The target was the bacterial addiction module toxin RelE.

Target sequence: MFDLKNTKYHVQYTSRFKKEYKKVIKQGKNKEKFLEVLNKIANGEELETKYRNHKLINNNIFKDCYECHISPDWLLVYIVQDEKLVLVLFATGSHSDLFNM

Starting nanobody sequence, numbered sequentially along the chain: ELQLVESGGGLVQAGGSLTVSCAASGRTSGIILLGWSRQAPGKERELVAGIILGPLIGYADTVKGRFTISRDNAKNTLYLQMNSLKPEDTAMYYCAALVVVGGDGYVDYWGQGTQVTVSG

In silico complex, binder last:
Amino acid sequence: MFDLKNTKYHVQYTSRFKKEYKKVIKQGKNKEKFLEVLNKIANGEELETKYRNHKLINNNIFKDCYECHISPDWLLVYIVQDEKLVLVLFATGSHSDLFNM
Amino acid sequence: ELQLVESGGGLVQAGGSLTVSCAASGRTSGIILLGWSRQAPGKERELVAGIILGPLIGYADTVKGRFTISRDNAKNTLYLQMNSLKPEDTAMYYCAALVVVGGDGYVDYWGQGTQVTVSG
């Protein structure tokens, strides 16, 4: 799905992410904004404050799970498997879509 | 308000199996994690199994391969199947939920717990 060059992490995605990403692009969300963020995290770069990147949950099991804001109501949930050098795109969408709000 | 009620605890022999259940009622929207934590006497609570965003399941290393978490969305019930139980698994088992509230805020909810005691 994404063709990134020479990134630190190999990018993978879930079937959930694939369906949700297609949905948000159909709704008119800017894929170039997404690709900018993806390139940064795939290279292990810290995200600027405006993306509000943070651990999704602070616990002993899901410590590798993060959430950031591509734009104000466009969230990305991703997982960093540092030992395998893999970045898994897990889910994306609005707060309502992701959290049943 | 979200309410969590555990059941199914008891006394079991080492090597045995037990299933604990958690019934969720009230407000169930905004849940990002449903999980099981345990607390043995004199120890801190630890999350042993959890489900986040519905499809992502995780286990603590100490229970991996022996415990299975599942849920029945129609019944709003979370299950923990515990197999090959060891005396070290003896603890009060708590159902826990983490709920998103406006913005990036979170509130946690806990049940009263169900005791699992593994002898031998």

Every structure and effect reported here rests on computational prediction rather than measurement.

## Design 1: L33→I and Y59→A

Binder L33, in CDR1, rested against target I57 and F62, while Y59, in CDR2, grazed target I61. In essence, L33→I with Y59→A pushed predicted binding downward. The variant could not be placed reliably on the target, so neither its contacts nor the responsible replacement could be identified.

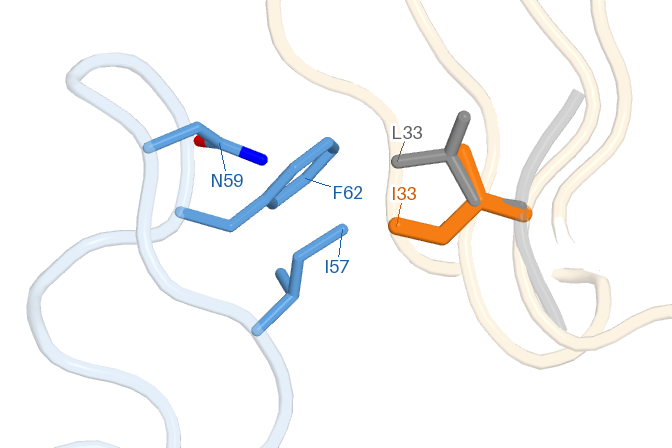
Binder L33→I beside target I57, N59 and F62, with the old side chain in gray, the new one in orange and target residues in blue. Throughout, dashed lines are the polar contacts of just the one model drawn; the text counts only contacts that most of the models share.

## Design 2: I51→L and G58→L

In the binder's CDR2, I51 lightly touched target F62, and G58 brushed target I61 and F62. Together, I51→L and G58→L weakened predicted binding. No dependable complex emerged, although crowding where glycine had been is one possible cause.

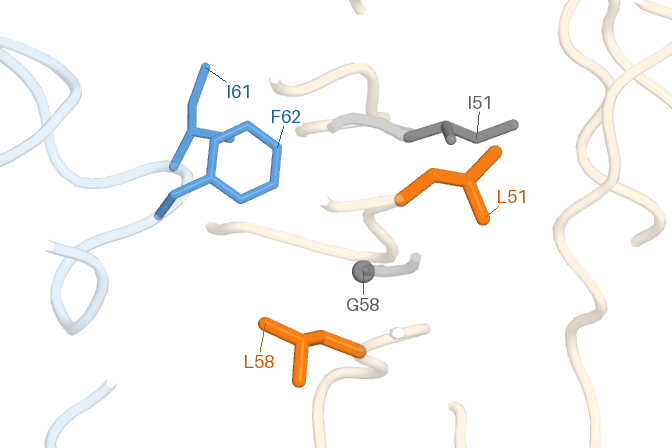
Binder G58→L and I51→L beside target I61 and F62.

## Design 3: G58→I and V100→F

Binder G58 lay at the edge of target I61 and F62, and V100, in CDR3, sat against target F99. For the variant carrying G58→I and V100→F, the computed strength of binding shrank. Its position on the target was uncertain. Both replacements added bulk, and either may have fitted poorly.

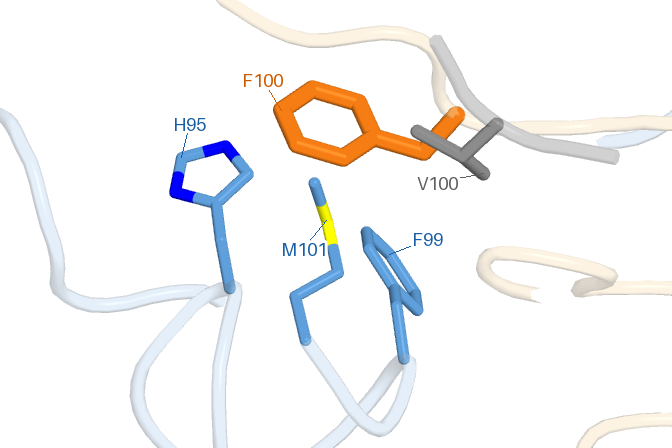
Binder V100→F beside target H95, F99 and M101.

## Design 4: G50→V

Binder G50, in CDR2, made only glancing contact with target F62. According to the calculation, G50→V appeared to compromise binding. There was no trustworthy structure to inspect, but the result suggested that this position lacked room for a branched side chain or needed the flexibility of glycine.

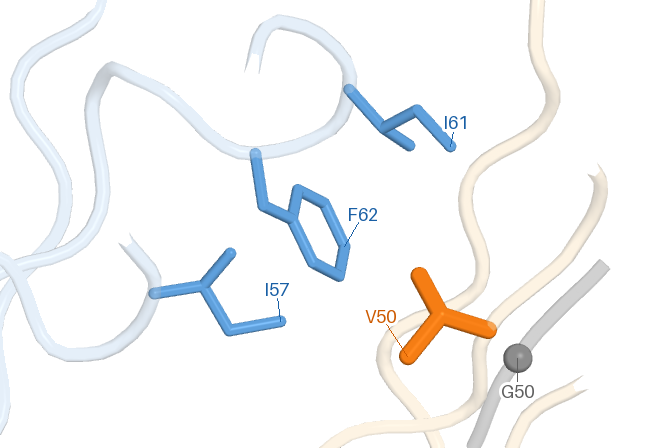
Binder G50→V beside target I57, I61 and F62.

## Design 5: G103→H

Binder G103, in CDR3, scarcely reached target H95. Against the template, meaning the best design so far and here still the starting sequence, G103→H was predicted to leave binding about unchanged. The histidine lay against target H95 and hydrogen-bonded to it through the binder backbone, while binder L56 lost contact with target I79. These changes may have offset each other, and the replacement was not retained.

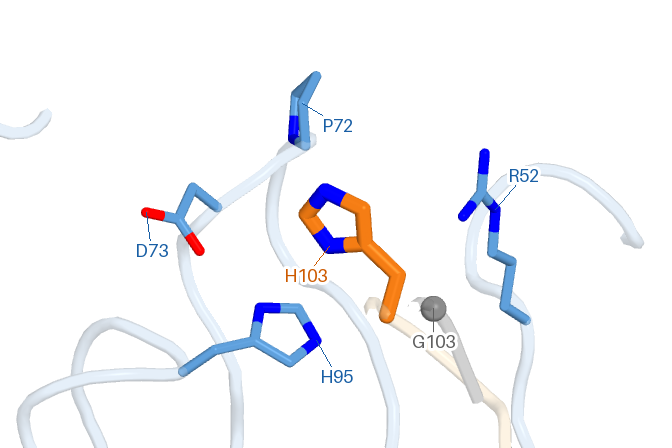
Binder G103→H beside target R52, P72, D73 and H95.

## Design 6: L56→Y and G58→M

Binder L56, in CDR2, contacted target I79 and F90, while G58 skimmed target I61 and F62. Overall, L56→Y with G58→M moved predicted binding downward. The complex could not be modelled with confidence, so a clash from either larger side chain remained only a conjecture.

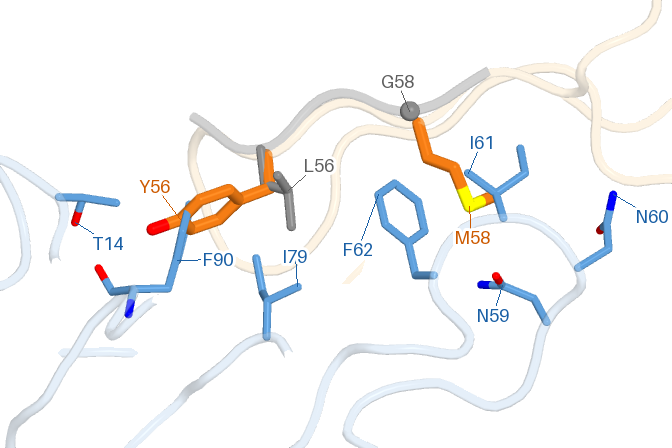
Binder L56→Y and G58→M, laid onto the earlier design's pose, near target I61, F62, I79 and F90.

## Design 7: I52→P

Binder I52, in CDR2, nestled against the hydrophobic target residues I57 and F62. I52→P weakened modelled binding. No reliable arrangement of the two proteins was obtained. Proline restricts the backbone and lacks an amide hydrogen, so it may have distorted CDR2 as well as reducing its hydrophobic reach.

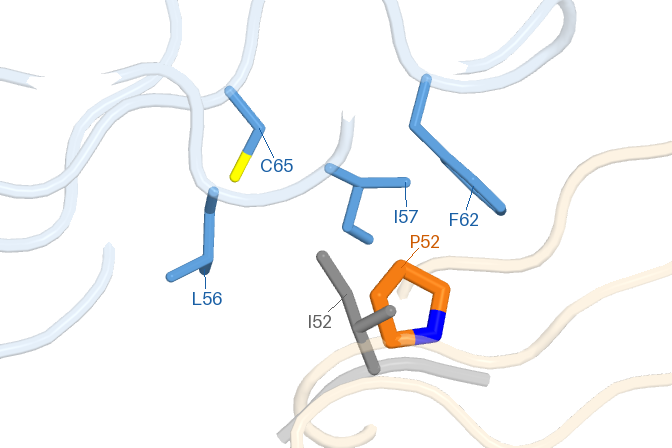
Binder I52→P beside target L56, I57, F62 and C65.

## Design 8: G30→A and G103→Q

Binder G30, in CDR1, shared a backbone-to-backbone hydrogen bond with target F99, and G103 just reached target H95. With G30→A and G103→Q, the predicted strength of binding persisted, and the template was kept.

Binder A30 preserved the bond, which requires no side chain, and the Q103 backbone bonded to target H95. Binder D104 also no longer lay close to the similarly charged target E67, but these changes brought no evident net benefit.

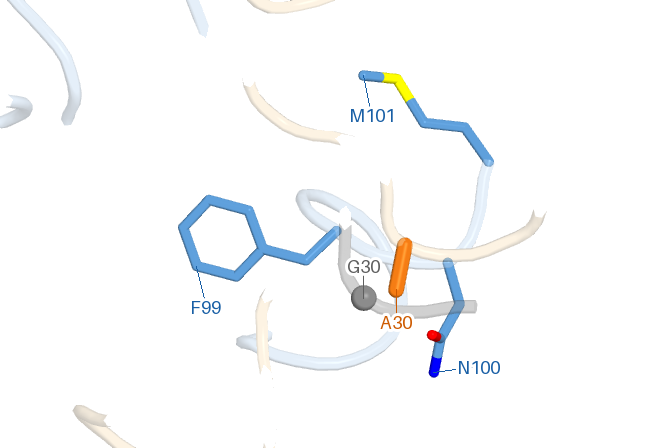
Binder G30→A beside target F99, N100 and M101.

## Design 9: Y59→F

Binder Y59 had marginal contact with target I61. In the prediction, Y59→F appeared to be neutral, and it was not carried forward. Phenylalanine touched the same residue just as lightly, suggesting that the tyrosine hydroxyl contributed little.

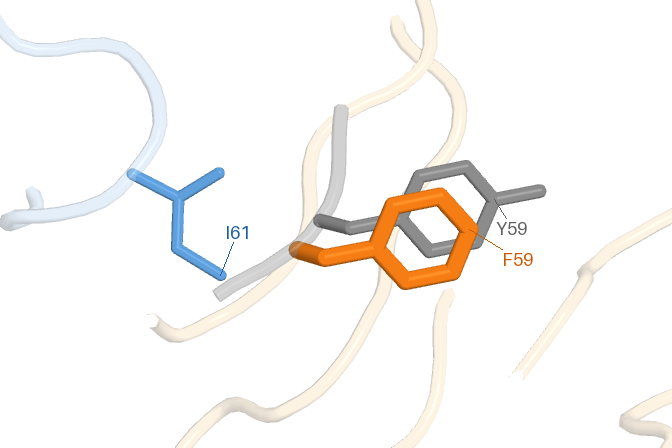
Binder Y59→F beside target I61.

## Design 10: V100→R and G103→S

In the binder's CDR3, V100 leaned on target F99 and G103 grazed target H95. Against the template, V100→R with G103→S was predicted to yield a far better binder, which became the new template.

Binder R100 formed a salt bridge with target E67 and lay against F99 and M101. Binder S103 hydrogen-bonded to target R52 and, through its backbone, to H95. Elsewhere, the binder G54 backbone gained a bond to target R16, and binder P55 eased away from target F90. Arginine plausibly suited the site because its hydrocarbon stem could maintain nonpolar contact while its charged tip met the glutamate. Neither replacement was tested alone, however, so the gain belonged to the pair.

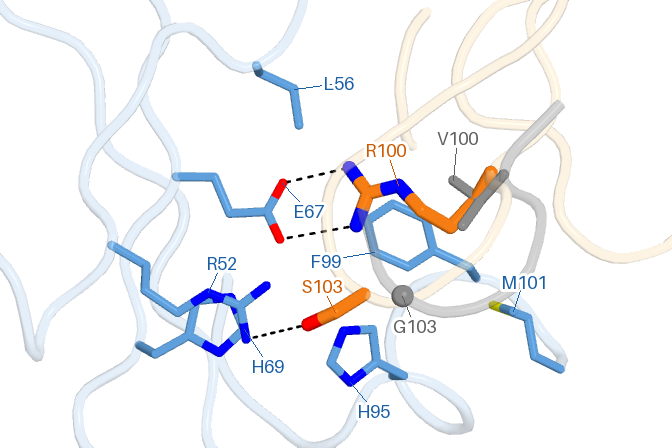
Binder V100→R and G103→S beside target R52, E67, H95, F99 and M101.

## Design 11: P55→T

Binder P55, in CDR2, now only brushed target F90. Put simply, P55→T pushed predicted binding upward, and it entered the template.

The threonine hydrogen-bonded to target R16, while the bond from binder G54 to that residue disappeared. Binder I32 and L56 also lost their contacts with target I57 and I79, respectively. A small polar side chain facing the arginine, perhaps helped by a freer backbone, seemed to outweigh these losses.

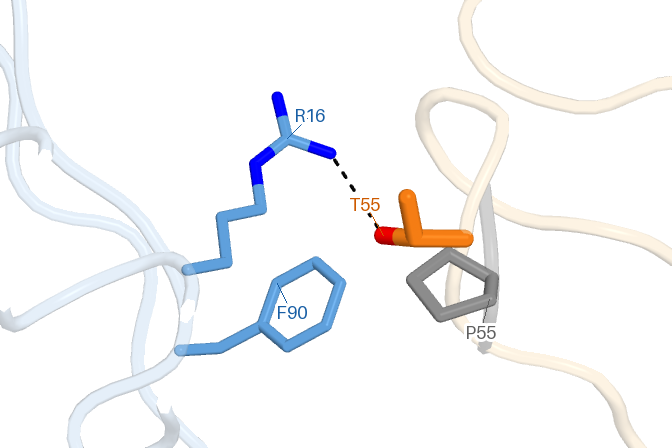
Binder P55→T beside target R16 and F90.

## Design 12: T55→V and D104→H

Binder T55 bonded to target R16. Binder D104, in CDR3, formed a salt bridge with target R52, contacted H54 and hydrogen-bonded to H69, although it lay near the negative E67. For the variant with T55→V and D104→H, the expected strength of binding shrank sharply.

The valine settled against target F90 without the hydrogen bond, and the histidine found no stable partner, though binder I32 regained contact with target I57. The loss of polar interactions probably explained the decline, but the share of each site was unresolved.

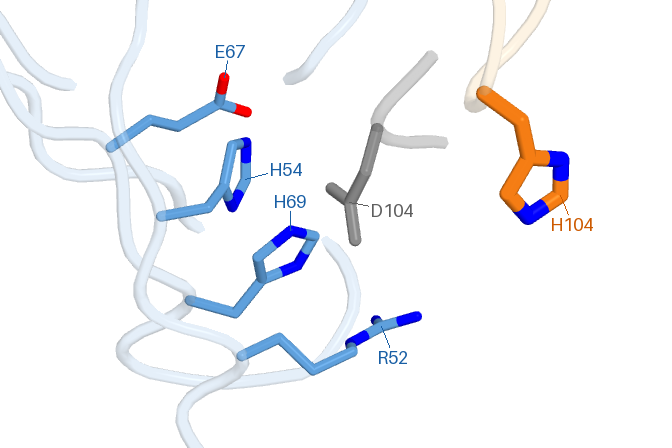
Binder D104→H beside target R52, H54, E67 and H69.

## Design 13: L33→A and G58→Y

Binder L33 pressed against target I57 and F62, whereas G58 hardly met target I61 and F62. As modelled, L33→A with G58→Y appeared to compromise binding severely.

The alanine kept only a faint contact with target I57. The tyrosine engaged target I61 and F62, and binder L56 recovered target I79, but framework L47 of the binder lost target N59. The added contacts may have failed to compensate for the missing leucine, or the tyrosine may itself have strained the fit.

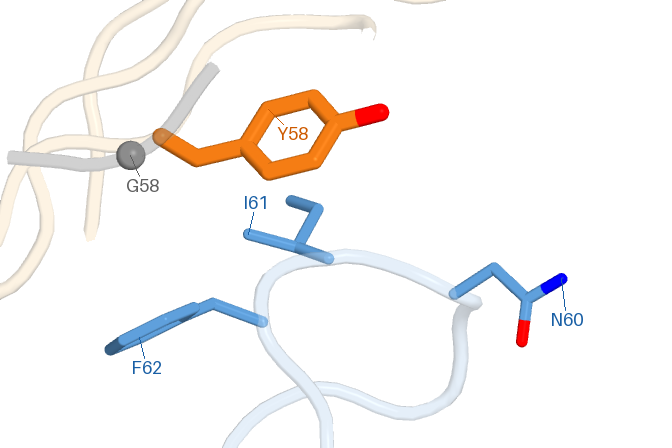
Binder G58→Y beside target N60, I61 and F62.

## Design 14: I52→L and Y106→Q

Binder I52 by now contacted target L56, I57 and F62, while Y106, in CDR3, skimmed target L56 and N58. Relative to the template, I52→L with Y106→Q was predicted to give a better binder, and both replacements were carried forward.

The leucine stayed against target I57 and F62, and the glutamine hydrogen-bonded to the backbone of target L56. Exchanging a loose aromatic contact for a defined bond may have helped, as may the different branching of leucine, but the two effects were not separated.

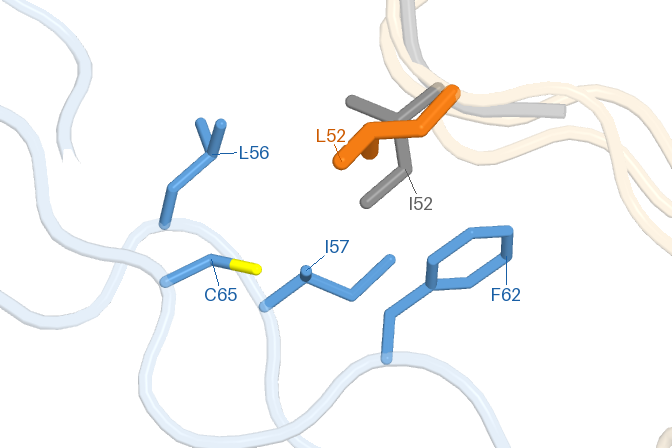
Binder I52→L beside target L56, I57, F62 and C65.

## Design 15: L56→W and Q106→W

Binder L56 rested on target F62 and F90, and binder Q106 bonded to the backbone of target L56. On balance, L56→W with Q106→W drove predicted binding downward. Binder W56 kept its neighbours and added target I79, whereas W106 lost the hydrogen bond and only grazed target L56. That loss, or the bulk of either ring, could account for the result.

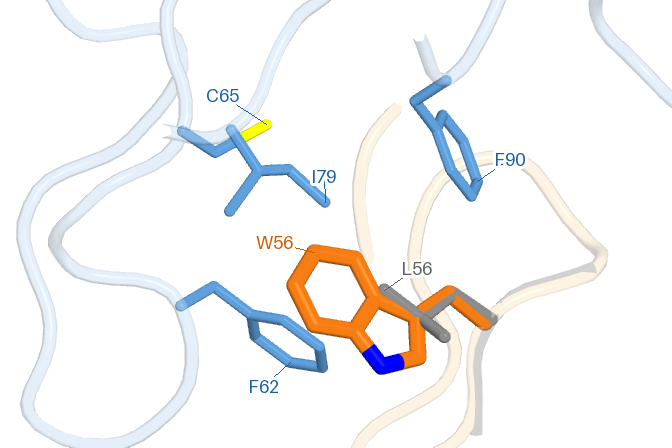
Binder L56→W beside target F62, C65, I79 and F90.

## Design 16: L33→M and L53→E

Binder L33 contacted target I57 and F62. Binder L53, in CDR2, sat among target V77, F90 and F99, with its backbone bonded to R16. Combined, L33→M and L53→E weakened computed binding.

The methionine retained the contacts of leucine. The glutamate kept the backbone bond and added a salt bridge with target R16, but lost V77. Placing a charge between aromatic rings may have cost more than the bridge returned, although a contribution from methionine could not be excluded.

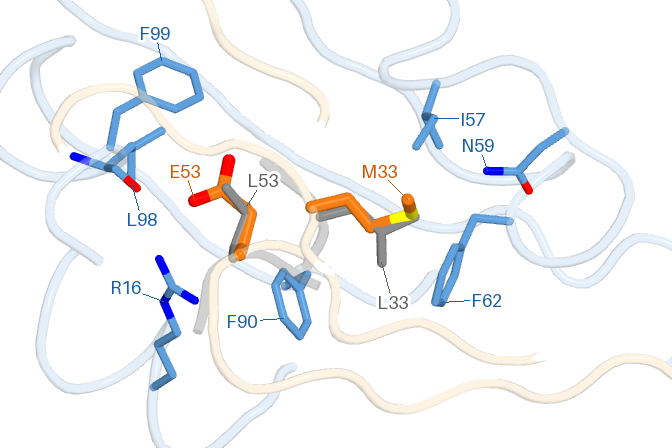
Binder L53→E and L33→M beside target R16, I57, F62, F90 and F99.

## Design 17: Q106→K

Binder Q106 hydrogen-bonded to the main chain of target L56. For the Q106→K variant, the modelled strength of binding held steady, and the template kept glutamine. Lysine bonded to the backbone of both target K55 and L56, suggesting that either flexible hydrogen-bond donor could serve here.

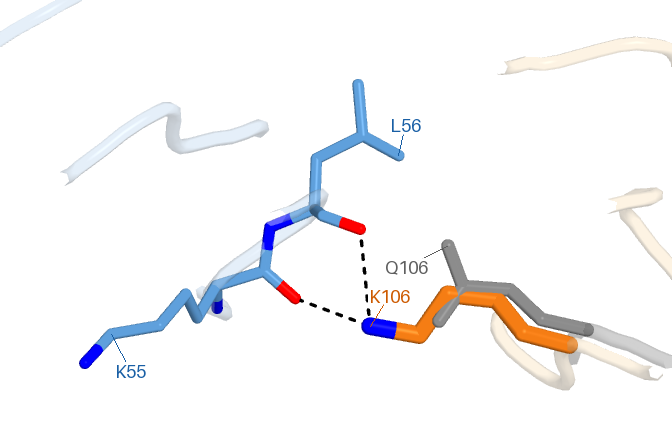
Binder Q106→K beside target K55 and L56.

## Design 18: G50→D and G58→R

Binder G50 and G58 both lightly touched target F62, and the latter also brushed I61. By the calculation, G50→D with G58→R appeared to compromise binding greatly.

Both new side chains pressed on target F62, and the arginine formed a salt bridge with target D64. Binder L52 and L53 gained contacts with target F90 and R16, respectively. However, binder L52 and L56 lost target F62, and the binder L47 backbone lost its bond to target N60. The charged side chains seemed to have displaced a close fit that the glycines permitted.

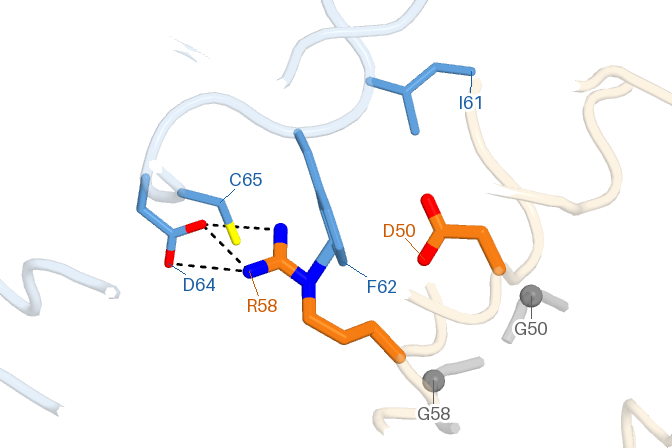
Binder G58→R and G50→D beside target I61, F62, D64 and C65.

## Design 19: L52→F and L98→H

Binder L52 lay against target I57 and F62, and L98, in CDR3, also met target I57. Against the template, L52→F with L98→H was predicted to leave the binder essentially unchanged, and neither was adopted. The phenylalanine kept the existing contacts and extended to target L56, C65, V77 and F90, while the histidine remained on I57. Either the wider contact added little, or the more polar histidine offset it.

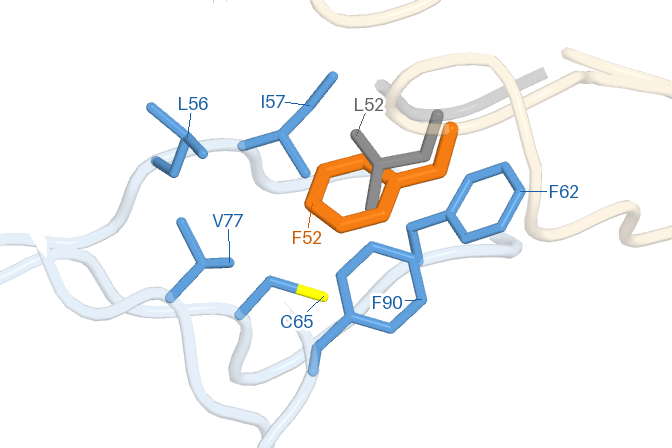
Binder L52→F beside target L56, I57, F62, C65, V77 and F90.

## The resulting design and the preferences of RelE

Design 14 was the best of the series. It carried I52→L, P55→T, V100→R, G103→S and Y106→Q, had a confidently modelled interface, and was predicted to bind far better than the starting nanobody.

Final sequence: ELQLVESGGGLVQAGGSLTVSCAASGRTSGIILLGWSRQAPGKERELVAGILLGTLIGYADTVKGRFTISRDNAKNTLYLQMNSLKPEDTAMYYCAALVRVGSDGQVDYWGQGTQVTVSG

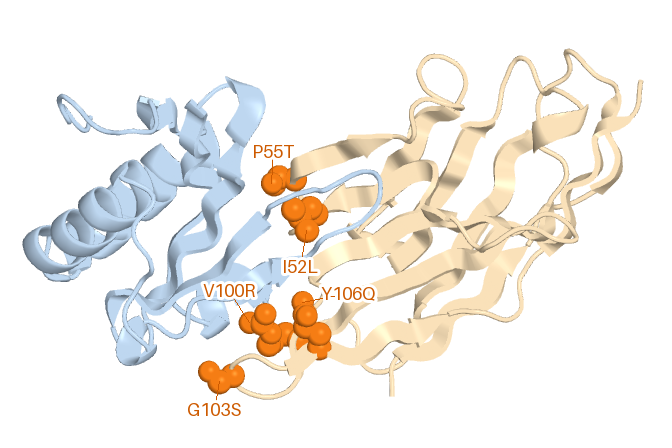
The whole final complex, with the target in pale blue, the binder in pale orange and side chains that differ from the start as orange spheres.

The predictions favored a hydrophobic centre, with binder leucines 33, 52 and 98 covering the target patch formed by I57 and F62. Binder L53 met target V77, F90 and F99, and binder L56 spanned target F62 and F90. Backbone hydrogen bonds from binder G30 and L47, to target F99 and N60 respectively, accompanied this packing.

Around that centre, they favored matched polar groups. The clearest single case was threonine at binder position 55, facing target R16. Arginine at 100 and serine at 103 were favored as a pair, engaging target E67 and R52. Aspartate at binder position 104 engaged target R52 and H69, and either glutamine or lysine at 106 reached the target backbone.

The predictions argued against proline at binder position 52 and for keeping glycine at 50 and 58. Every design that enlarged either glycine fared worse, although 58 was never changed alone. Paired replacements also counselled caution about replacing binder L33 or D104, placing a charge at 53, or putting a large aromatic residue at 56. Additional contacts were often not enough, and the favored designs added polar partners while largely preserving the hydrophobic fit.